The target is a polymerase nucleotidyl transferase domain-containing protein.

Target sequence: MNKKNKPGHKQIIQRIVEKIKNNYNPEKIILFGSYAWGNPTKDSDIDLFIVKDTDEKPGDRQISVREILDEENALFALEPLIYTPEETEKRLKLGDGFIKKIFDKGVVVYG

Starting minibinder sequence: MSKEEAIKEFEKELEEAIRELNKLFKENISAYYAFIRSVYRKIYDFARKEKIDKEEIYEFMRKIQ

Here is the predicted structure of the unmutated complex.
């Protein structure tokens, strides 16, 4: 606390995860991208893969999550990607390298 | 350019982006994931620039299936 005065991105990410957990009630949240396997800067995107069992269409999922994160969405570059369990399993069975990397190298922050 | 004209131009851009999303989903799934996130960012950037209200932002997002 004595020499750096900016908030830690881990604290901000933890707050975001807690809000999604408590207000969207997803099955799983995985942090990916720069904050999981890269060298993040203060302008880096916060990339979250969210598994949510829902009948919402993709655009409505974005609305739901961004409504929960209204304050944080104004302050940070939030990039949620929200898939159902069925969509996730289908992509994994098809050998989707992007989804596979998220599960292999991502940081499971909830679920 | 008026706000209404800017919205009309952005709607054309969004339609083109959605067609590209559909193509990338079939042909290059990694590019699809990068592009769809950039489309959401473009919606928010446009809304900030043109002072679009939240309901109109959500209407843009609903076009993405």
């Amino acid at each position: 606390m004595n020499k750096k005065n900016k908030p830690g991105h881990k604290q901000i990410i933890q707050r975001i995860v807690e809000k999604i957990k408590n207000n969207y009630n997803p099955e799983k949240i995985i942090l990916f991208g720069s904050y999981a396997w890269g060298n993040p800067t203060k302008d880096s995107d916060i990339d979250l893969f969210i598994v949510k069992d829902t009948d919402e269409k993709p655009g409505d999922r974005q609305i739901s999550v961004r409504e929960i994160l209204d304050e944080e969405n104004a302050l940070f570059a939030l990039e949620p990607l929200i898939y159902t369990p069925e969509e996730t399993e289908k992509r994994l069975k098809l050998g989707d390298g992007f989804i596979k990397k998220i599960f292999d190298k991502g940081v499971v922050v909830y679920g | 350019m008026s706000k209404e004209e800017a919205i009309k131009e952005f709607e054309k851009e969004l339609e083109e982006a959605i067609r590209e999303l559909n193509k990338l989903f079939k042909e290059n799934i990694s590019a699809y994931y990068a592009f769809i996130r950039s489309v959401y960012r473009k919606i928010y950037d446009f809304a900030r620039k043109e002072k679009i209200d939240k309901e109109e932002i959500y209407e843009f997002m609903r076009k993405i299936q």

All structures and binding outcomes described here were predicted by computation, and none was measured.

## Variant 1: R62Q

In the starting design, the first parent, binder R62 formed a salt bridge with target D60 and rested against I63. R62Q was predicted to be neutral. The glutamine hydrogen-bonded to D60 instead, suggesting that a charge was not essential here. The parent was kept.

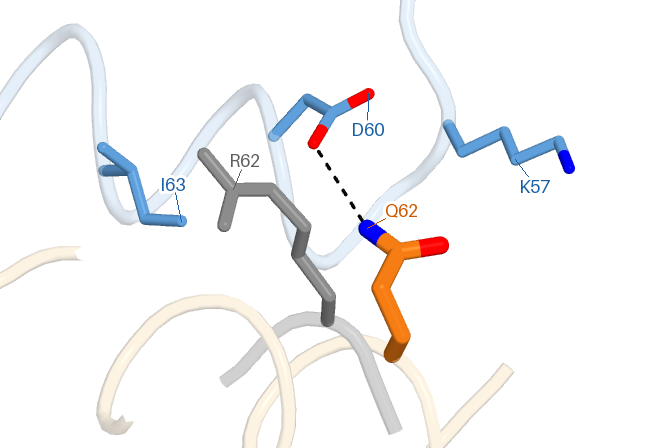
R62Q near target K57, D60 and I63, with the old side chain gray, the new one orange and target residues blue. Here and below, any dashes link polar atoms that lie close in one sampled model; the text goes by what most predictions agree on, which may be fewer bonds.

## Variant 2: F25L, R37A, K54R, Y58W

Binder F25 grazed target R91, while R37 paired with D47 and lay against F32 and E79. Binder K54 and Y58 both engaged target E67, with Y58 also covering I63. Mutated together to F25L, R37A, K54R and Y58W, they scored about level with the parent, which stayed. The model could not place this variant reliably, so the tie says little about the individual mutations.

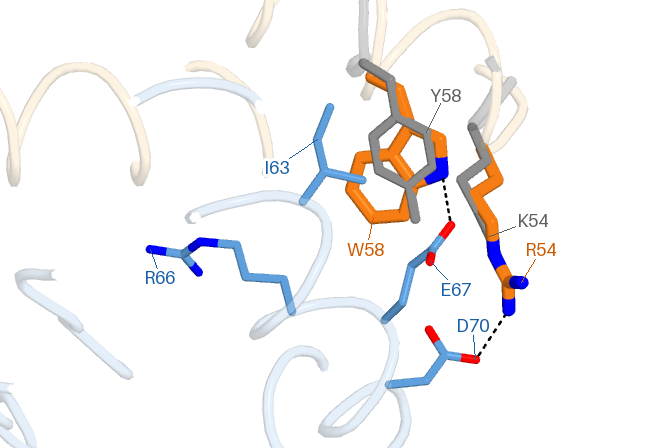
Y58W and K54R near target I63, R66, E67 and D70.

## Variant 3: I29S, R37K, Y40F, E55Q

This variant combined I29S, R37K and Y40F in the binder's second helix with E55Q in its third. I29 had leaned on target R91, R37 on D47, F32 and E79, and Y40 on Q62; E55 had no consistent partner.

The modelled interaction got much stronger, and this became the parent. In a shifted pose, binder S29 hydrogen-bonded to target D96 and sat against Y83 and I99, while K37 bridged D45 and D47. Binder F40 touched target Q62 and E79, Q55 stayed free, and the unchanged F25 settled onto P58, Y83 and E87. A small polar residue and a lysine between carboxylates plausibly fit this surface better, but the variant alone cannot apportion the credit.

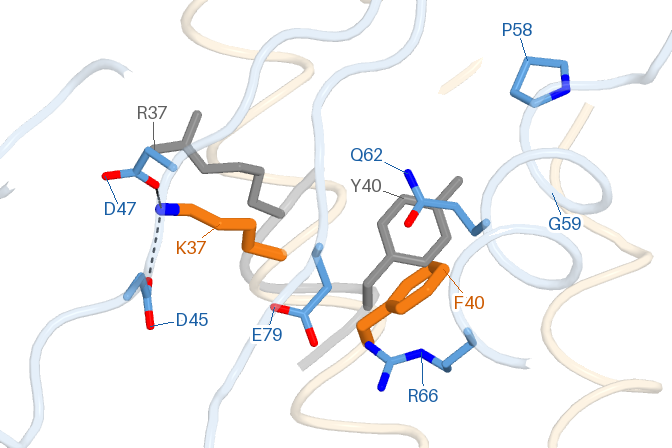
R37K and Y40F near target D45, D47, P58, G59, Q62, R66 and E79.

## Variant 4: K37M

K37M replaced the binder lysine that paired with target D45 and D47. It was predicted to destabilize the complex severely and was dropped. The methionine lay against target F32, E79 and L81, but the salt bridges were gone. Since methionine is similar in size to lysine, the missing charge was the likely cause.

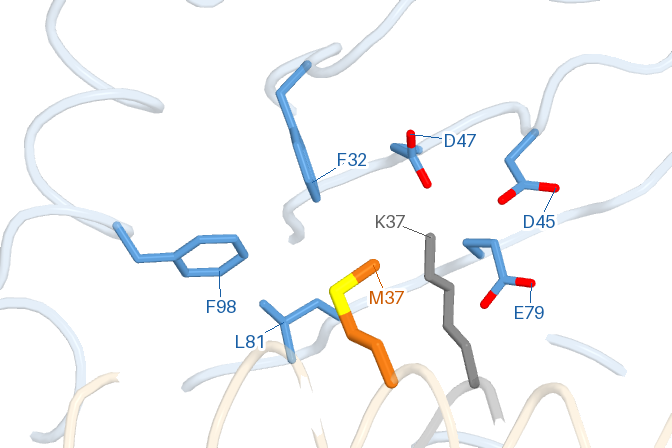
K37M near target F32, D45, D47, E79, L81 and F98.

## Variant 5: S29M

Binder S29, hydrogen-bonded to target D96 and tucked against Y83 and I99, became methionine. The variant scored far below the parent. M29 reached target R91 and F98 instead, and binder F25 left P58, Y83 and E87 for R91. The longer side chain probably could not fit where serine had, and it had no hydroxyl to offer D96.

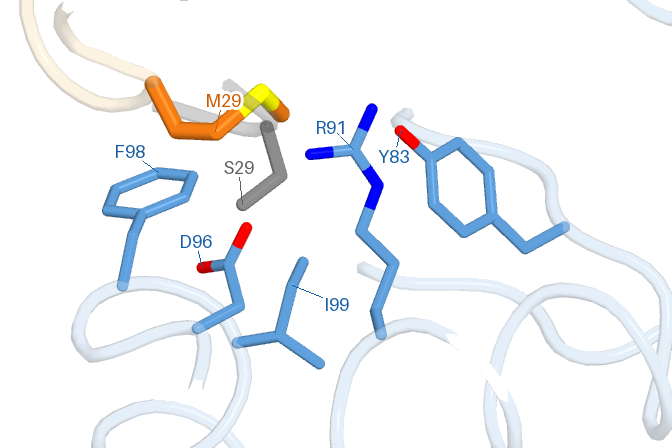
S29M near target Y83, R91, D96, F98 and I99.

## Variant 6: A31G, F35L, D53E, Q65N

Of the binder residues changed by A31G, F35L, D53E and Q65N, only the terminal Q65 consistently touched the target, hydrogen-bonding to K57. The set was predicted to be strongly deleterious. N65 still touched K57 but lost the hydrogen bond, and binder F25 left its patch as the pose moved. Glycine in a helix and a smaller residue at 35 may have loosened the binder's fold, though neither was tested alone.

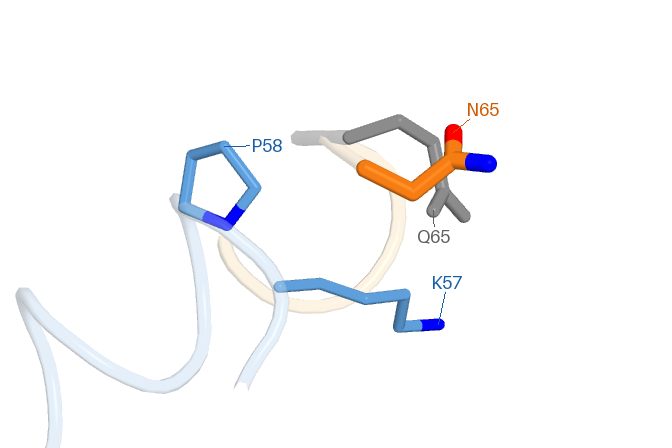
Q65N near target K57 and P58.

## Variant 7: E27L, S29Y, K37N, M61S

Here E27L, S29Y, K37N and M61S came together. Binder E27 had bonded through its backbone to target R91, S29 had engaged D96, K37 had paired with D45 and D47, and M61 had covered I63 and R66.

The modelled interaction got far weaker. In the altered pose, binder L27 had no lasting partner, Y29 lay on target Y83 and R91, N37 hydrogen-bonded to Q62, and S61 to D60. Bulk at 29 and lost charge at 37 had each been costly alone, making both reasonable suspects.

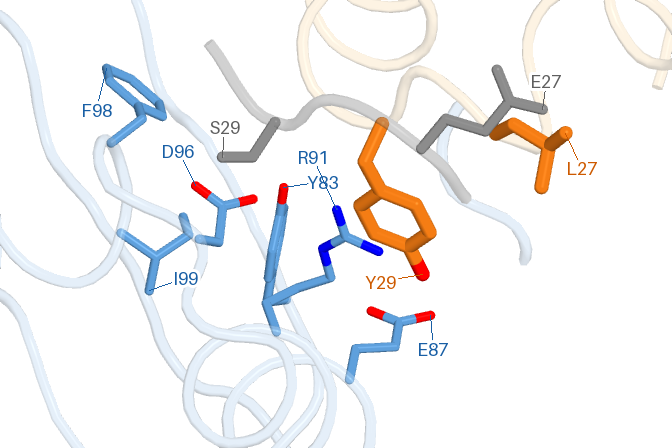
S29Y and E27L near target Y83, E87, R91, D96, F98 and I99.

## Variant 8: F40M

Binder F40 rested on target Q62 and E79. Exchanging it for methionine left the predicted interaction essentially unchanged, and the parent stayed. M40 kept E79, while binder M61 took up the contact with target Q62. An aromatic ring therefore seemed dispensable at 40.

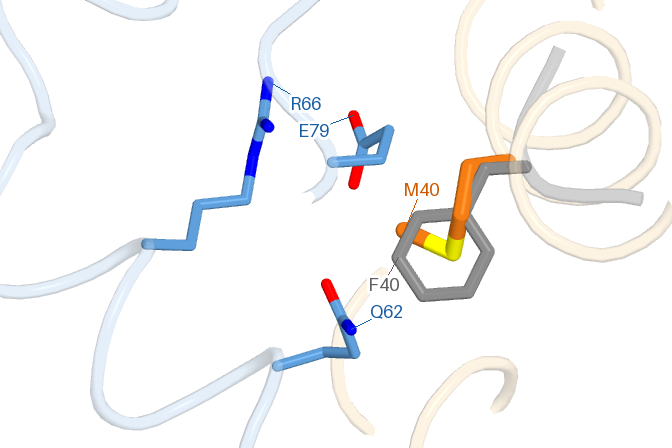
F40M near target Q62, R66 and E79.

## Variant 9: Y33R, K37F, K54Y, Y58N

Y33R and K37F altered the binder's second helix, and K54Y and Y58N its third. Y33 had nestled among target F32, L81 and F98 and hydrogen-bonded to D47, which K37 shared along with D45. K54 had paired with target E67 and D70, and Y58 had engaged I63 and E67.

This combination was expected to hurt badly, and the binder docked differently. Its R33 paired with target E87 but approached the like-charged R91, and F37 lay across P58, Q62 and L81 to Y83. Binder Y54 met target N73, and N58 touched I63. Removing so many partners of the target's acidic residues probably undid the original pose.

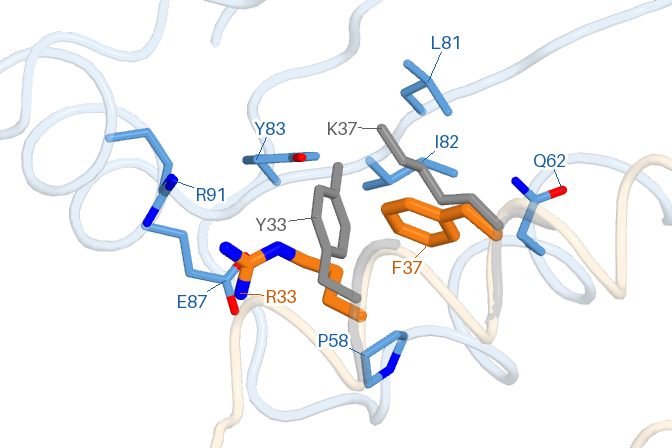
Y33R and K37F near target P58, Q62, L81, I82, Y83, E87 and R91, with the parent binder overlaid on the new pose.

## Variant 10: K37H

K37H put an imidazole in place of the binder amine between target D45 and D47. The variant scored far below the parent. H37 turned to target L81 and F98, the pose shifted, and binder F25 lost its patch. Histidine is shorter and mostly uncharged at neutral pH, so it presumably could not satisfy the aspartates.

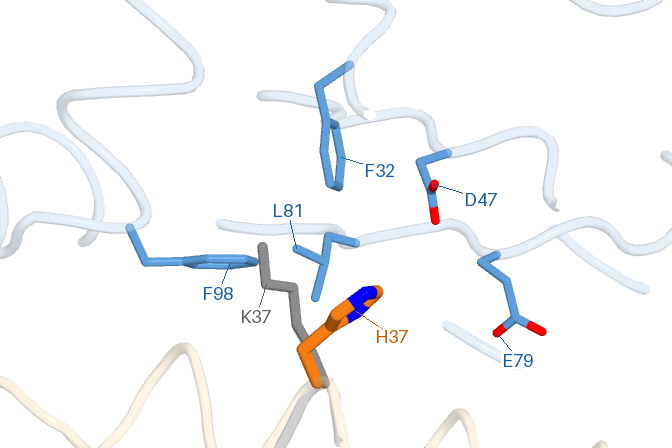
K37H near target F32, D47, E79, L81 and F98, with the parent binder overlaid on the new pose.

## Variant 11: F25W, S30E, Y32I, Y33V

Binder F25 sat on target P58, Y83 and E87, S30 on F98, and Y32 on L81, while Y33 contacted F32, D47, L81 and F98. Together, F25W, S30E, Y32I and Y33V were predicted to destabilize the complex greatly. With the pose displaced, binder W25 only brushed target R91 and I32 lost steady contact. Binder E30 stayed on target F98, and V33 retained just L81 and F98. Lost aromatic packing is a plausible explanation, but no single mutation can be blamed.

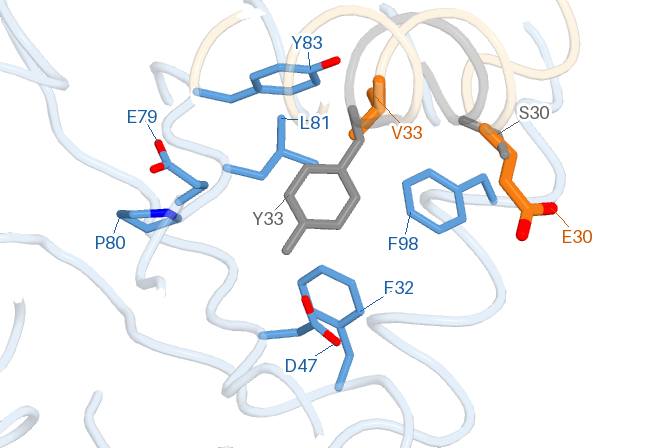
Y33V and S30E near target F32, D47, E79, P80, L81, Y83 and F98.

## Variant 12: S30D

S30D changed the binder serine lying against target F98. The modelled interaction got much weaker. The new carboxylate sat close to target D96, the pose moved, and binder F25 again left its patch. Repulsion between the aspartates was the likely trigger.

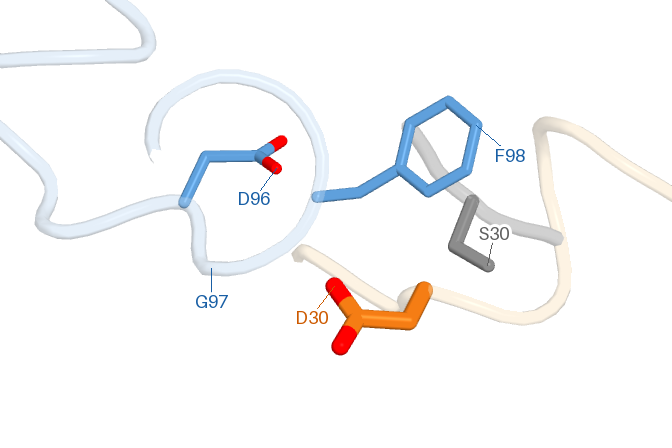
S30D near target D96, G97 and F98.

## Variant 13: E27Q

Binder E27 reached target R91 through a backbone hydrogen bond. E27Q was predicted to make no real difference and was not retained. Q27 kept that bond, as one would expect of a contact that does not involve the side chain.

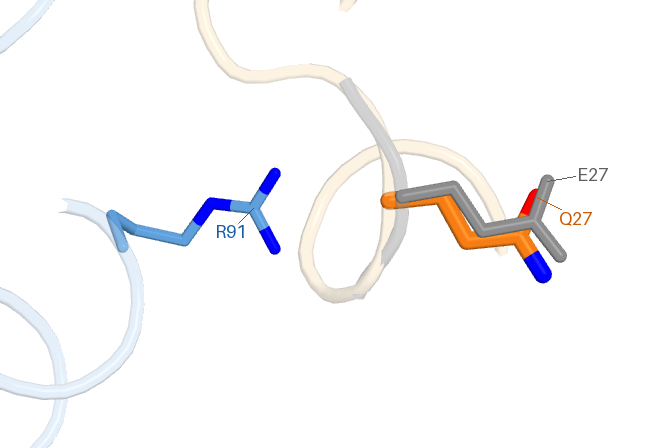
E27Q near target R91.

## Variant 14: I36L

I36L swapped isomers at a binder position that only skimmed target Q62. It was predicted to be beneficial and became the parent. L36 lightly touched target Q62 and P80. Nearby, binder S29 gained hydrogen bonds to target Y83 and, through its backbone, D96, and Y32 reached Y83, although F25 lost P58. Leucine favors helices more than isoleucine does and may have seated this one better.

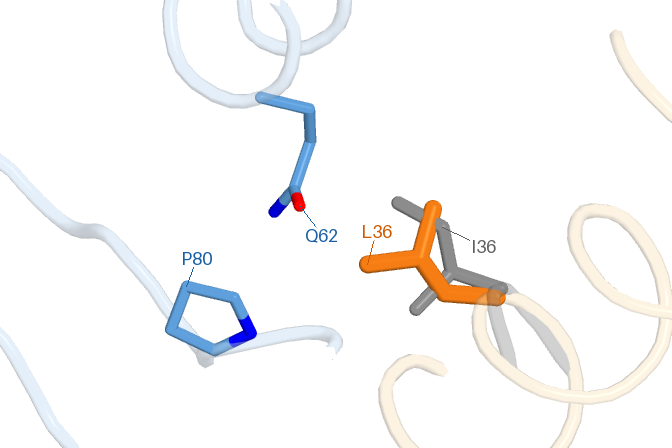
I36L near target Q62 and P80.

## Variant 15: Y32R

Binder Y32 now lay against target L81 and Y83. Arginine in its place scored far below the parent. R32 found no stable partner, and binder F25 lost target Y83 and E87. A flexible, charged side chain was probably a poor substitute for a ring on this largely nonpolar surface.

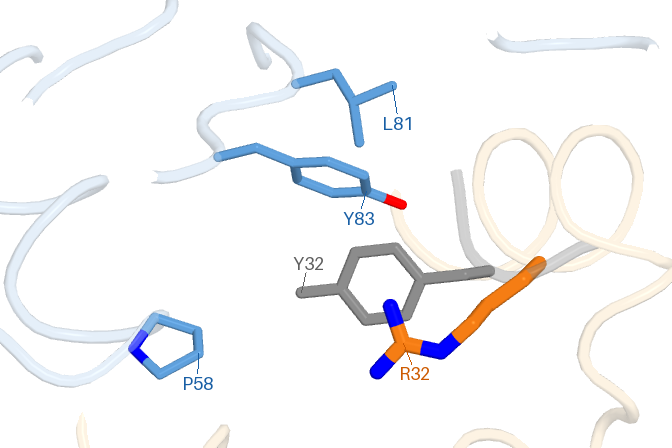
Y32R near target P58, L81 and Y83.

## Variant 16: N28D

N28, in the loop before the binder's second helix, was in marginal contact with target R91 and D96. N28D was neutral in the prediction, so the parent stayed. D28 only brushed R91, apparently too peripheral for its charge to matter.

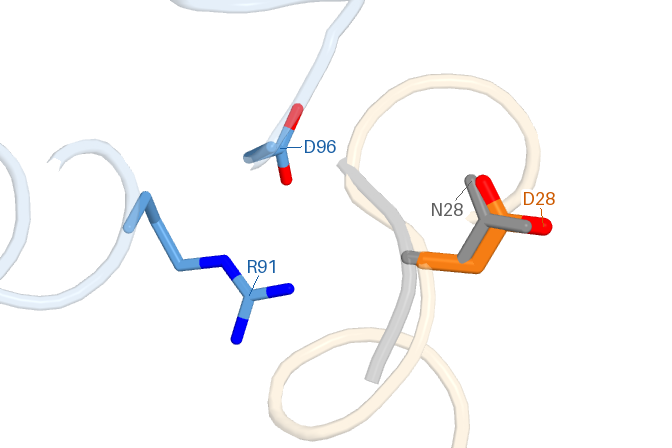
N28D near target R91 and D96.

## Variant 17: E13Q

E13Q removed a charge from the binder's first helix, at a position with no regular target contact. The mutation was predicted to stabilize the complex and was carried forward. Q13 also stayed clear of the target. Elsewhere, binder F25 regained target P58, Y33 added E79 and L36 closed onto Q62, while S29 lost Y83 and E27 lost R91. These mixed, distant changes do not readily explain the gain.

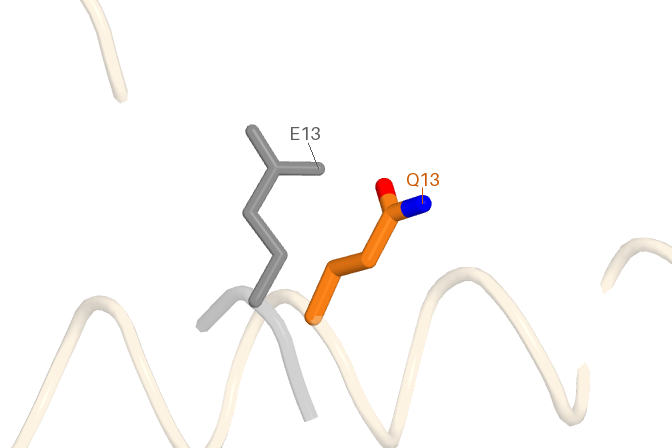
E13Q, with no target residue close enough to be drawn.

## Variant 18: R41L

Binder R41 had paired with target D45 and E79 in the starting design but had no persistent contact in this parent. R41L was expected to hurt and was set aside. L41 made no steady contact either, while binder Y44 lost its hydrogen bonds to target R66 and N73, and Q55 its bond to E67. A positive charge near the acidic patch may help even without a fixed salt bridge.

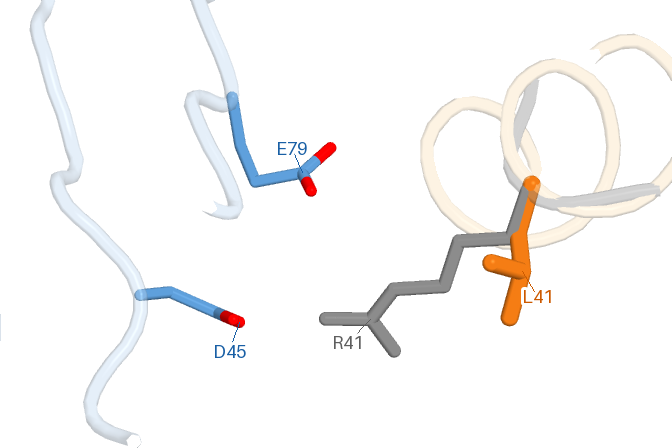
R41L near target D45 and E79.

## Variant 19: S29M

S29M was tried in the current parent, where binder S29 hydrogen-bonded to target D96 and touched I99. Once again the modelled interaction got far weaker. M29 spread over target Y83, R91, D96 and F98, but the hydrogen bond was lost and binder F25 moved from P58 and E87 toward R91. The repeat supports a preference for a small polar residue here.

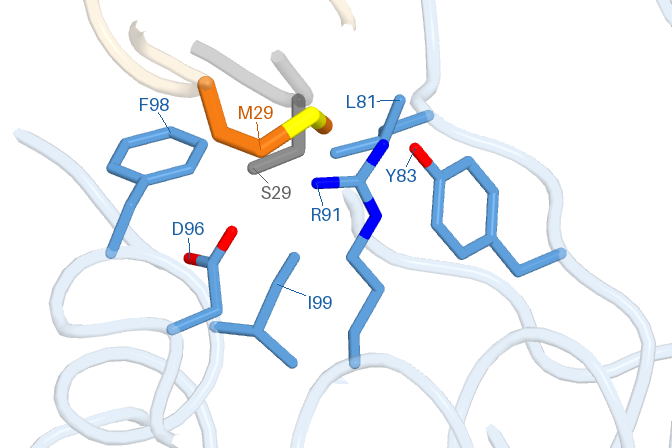
S29M near target L81, Y83, R91, D96, F98 and I99.

## The resulting design

The best design overall was variant 17, carrying E13Q, I29S, I36L, R37K, Y40F and E55Q. It scored far above the start, with a confidently predicted interface.

Final sequence: MSKEEAIKEFEKQLEEAIRELNKLFKENSSAYYAFLKSVFRKIYDFARKEKIDKQEIYEFMRKIQ

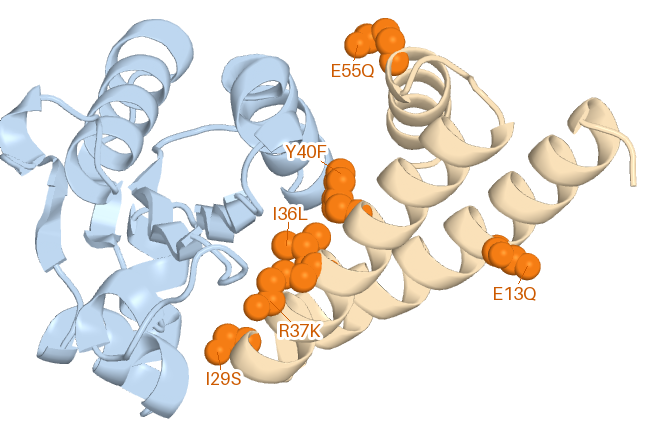
The final complex, with the target pale blue, the binder pale orange and side chains that differ from the start as orange spheres.

## What the target wants

The predictions favor an interface centered on the binder's second helix, with lysine at 37 for target D45 and D47 and a small hydrogen-bonding residue at 29 for D96. They also favor aromatic binder residues: Y32 against target L81, Y33 among F32, L81 and F98 with a hydrogen bond to D47, and F25 on P58, Y83 and E87. The evidence for F25 and Y33 is indirect, since neither was mutated alone.

In the binder, leucine was preferred to isoleucine at 36, glutamine to glutamate at 13, and arginine to leucine at 41, while 27, 28, 40 and 62 tolerated the substitutions tried singly. Its third helix covered target I63 with Y58 and M61 and met E67 and D70 with polar and basic side chains, though their individual importance was largely untested.

The predictions argue against an uncharged residue at binder position 37, bulk at 29, an acid at 30 beside target D96, and arginine in place of the ring at 32.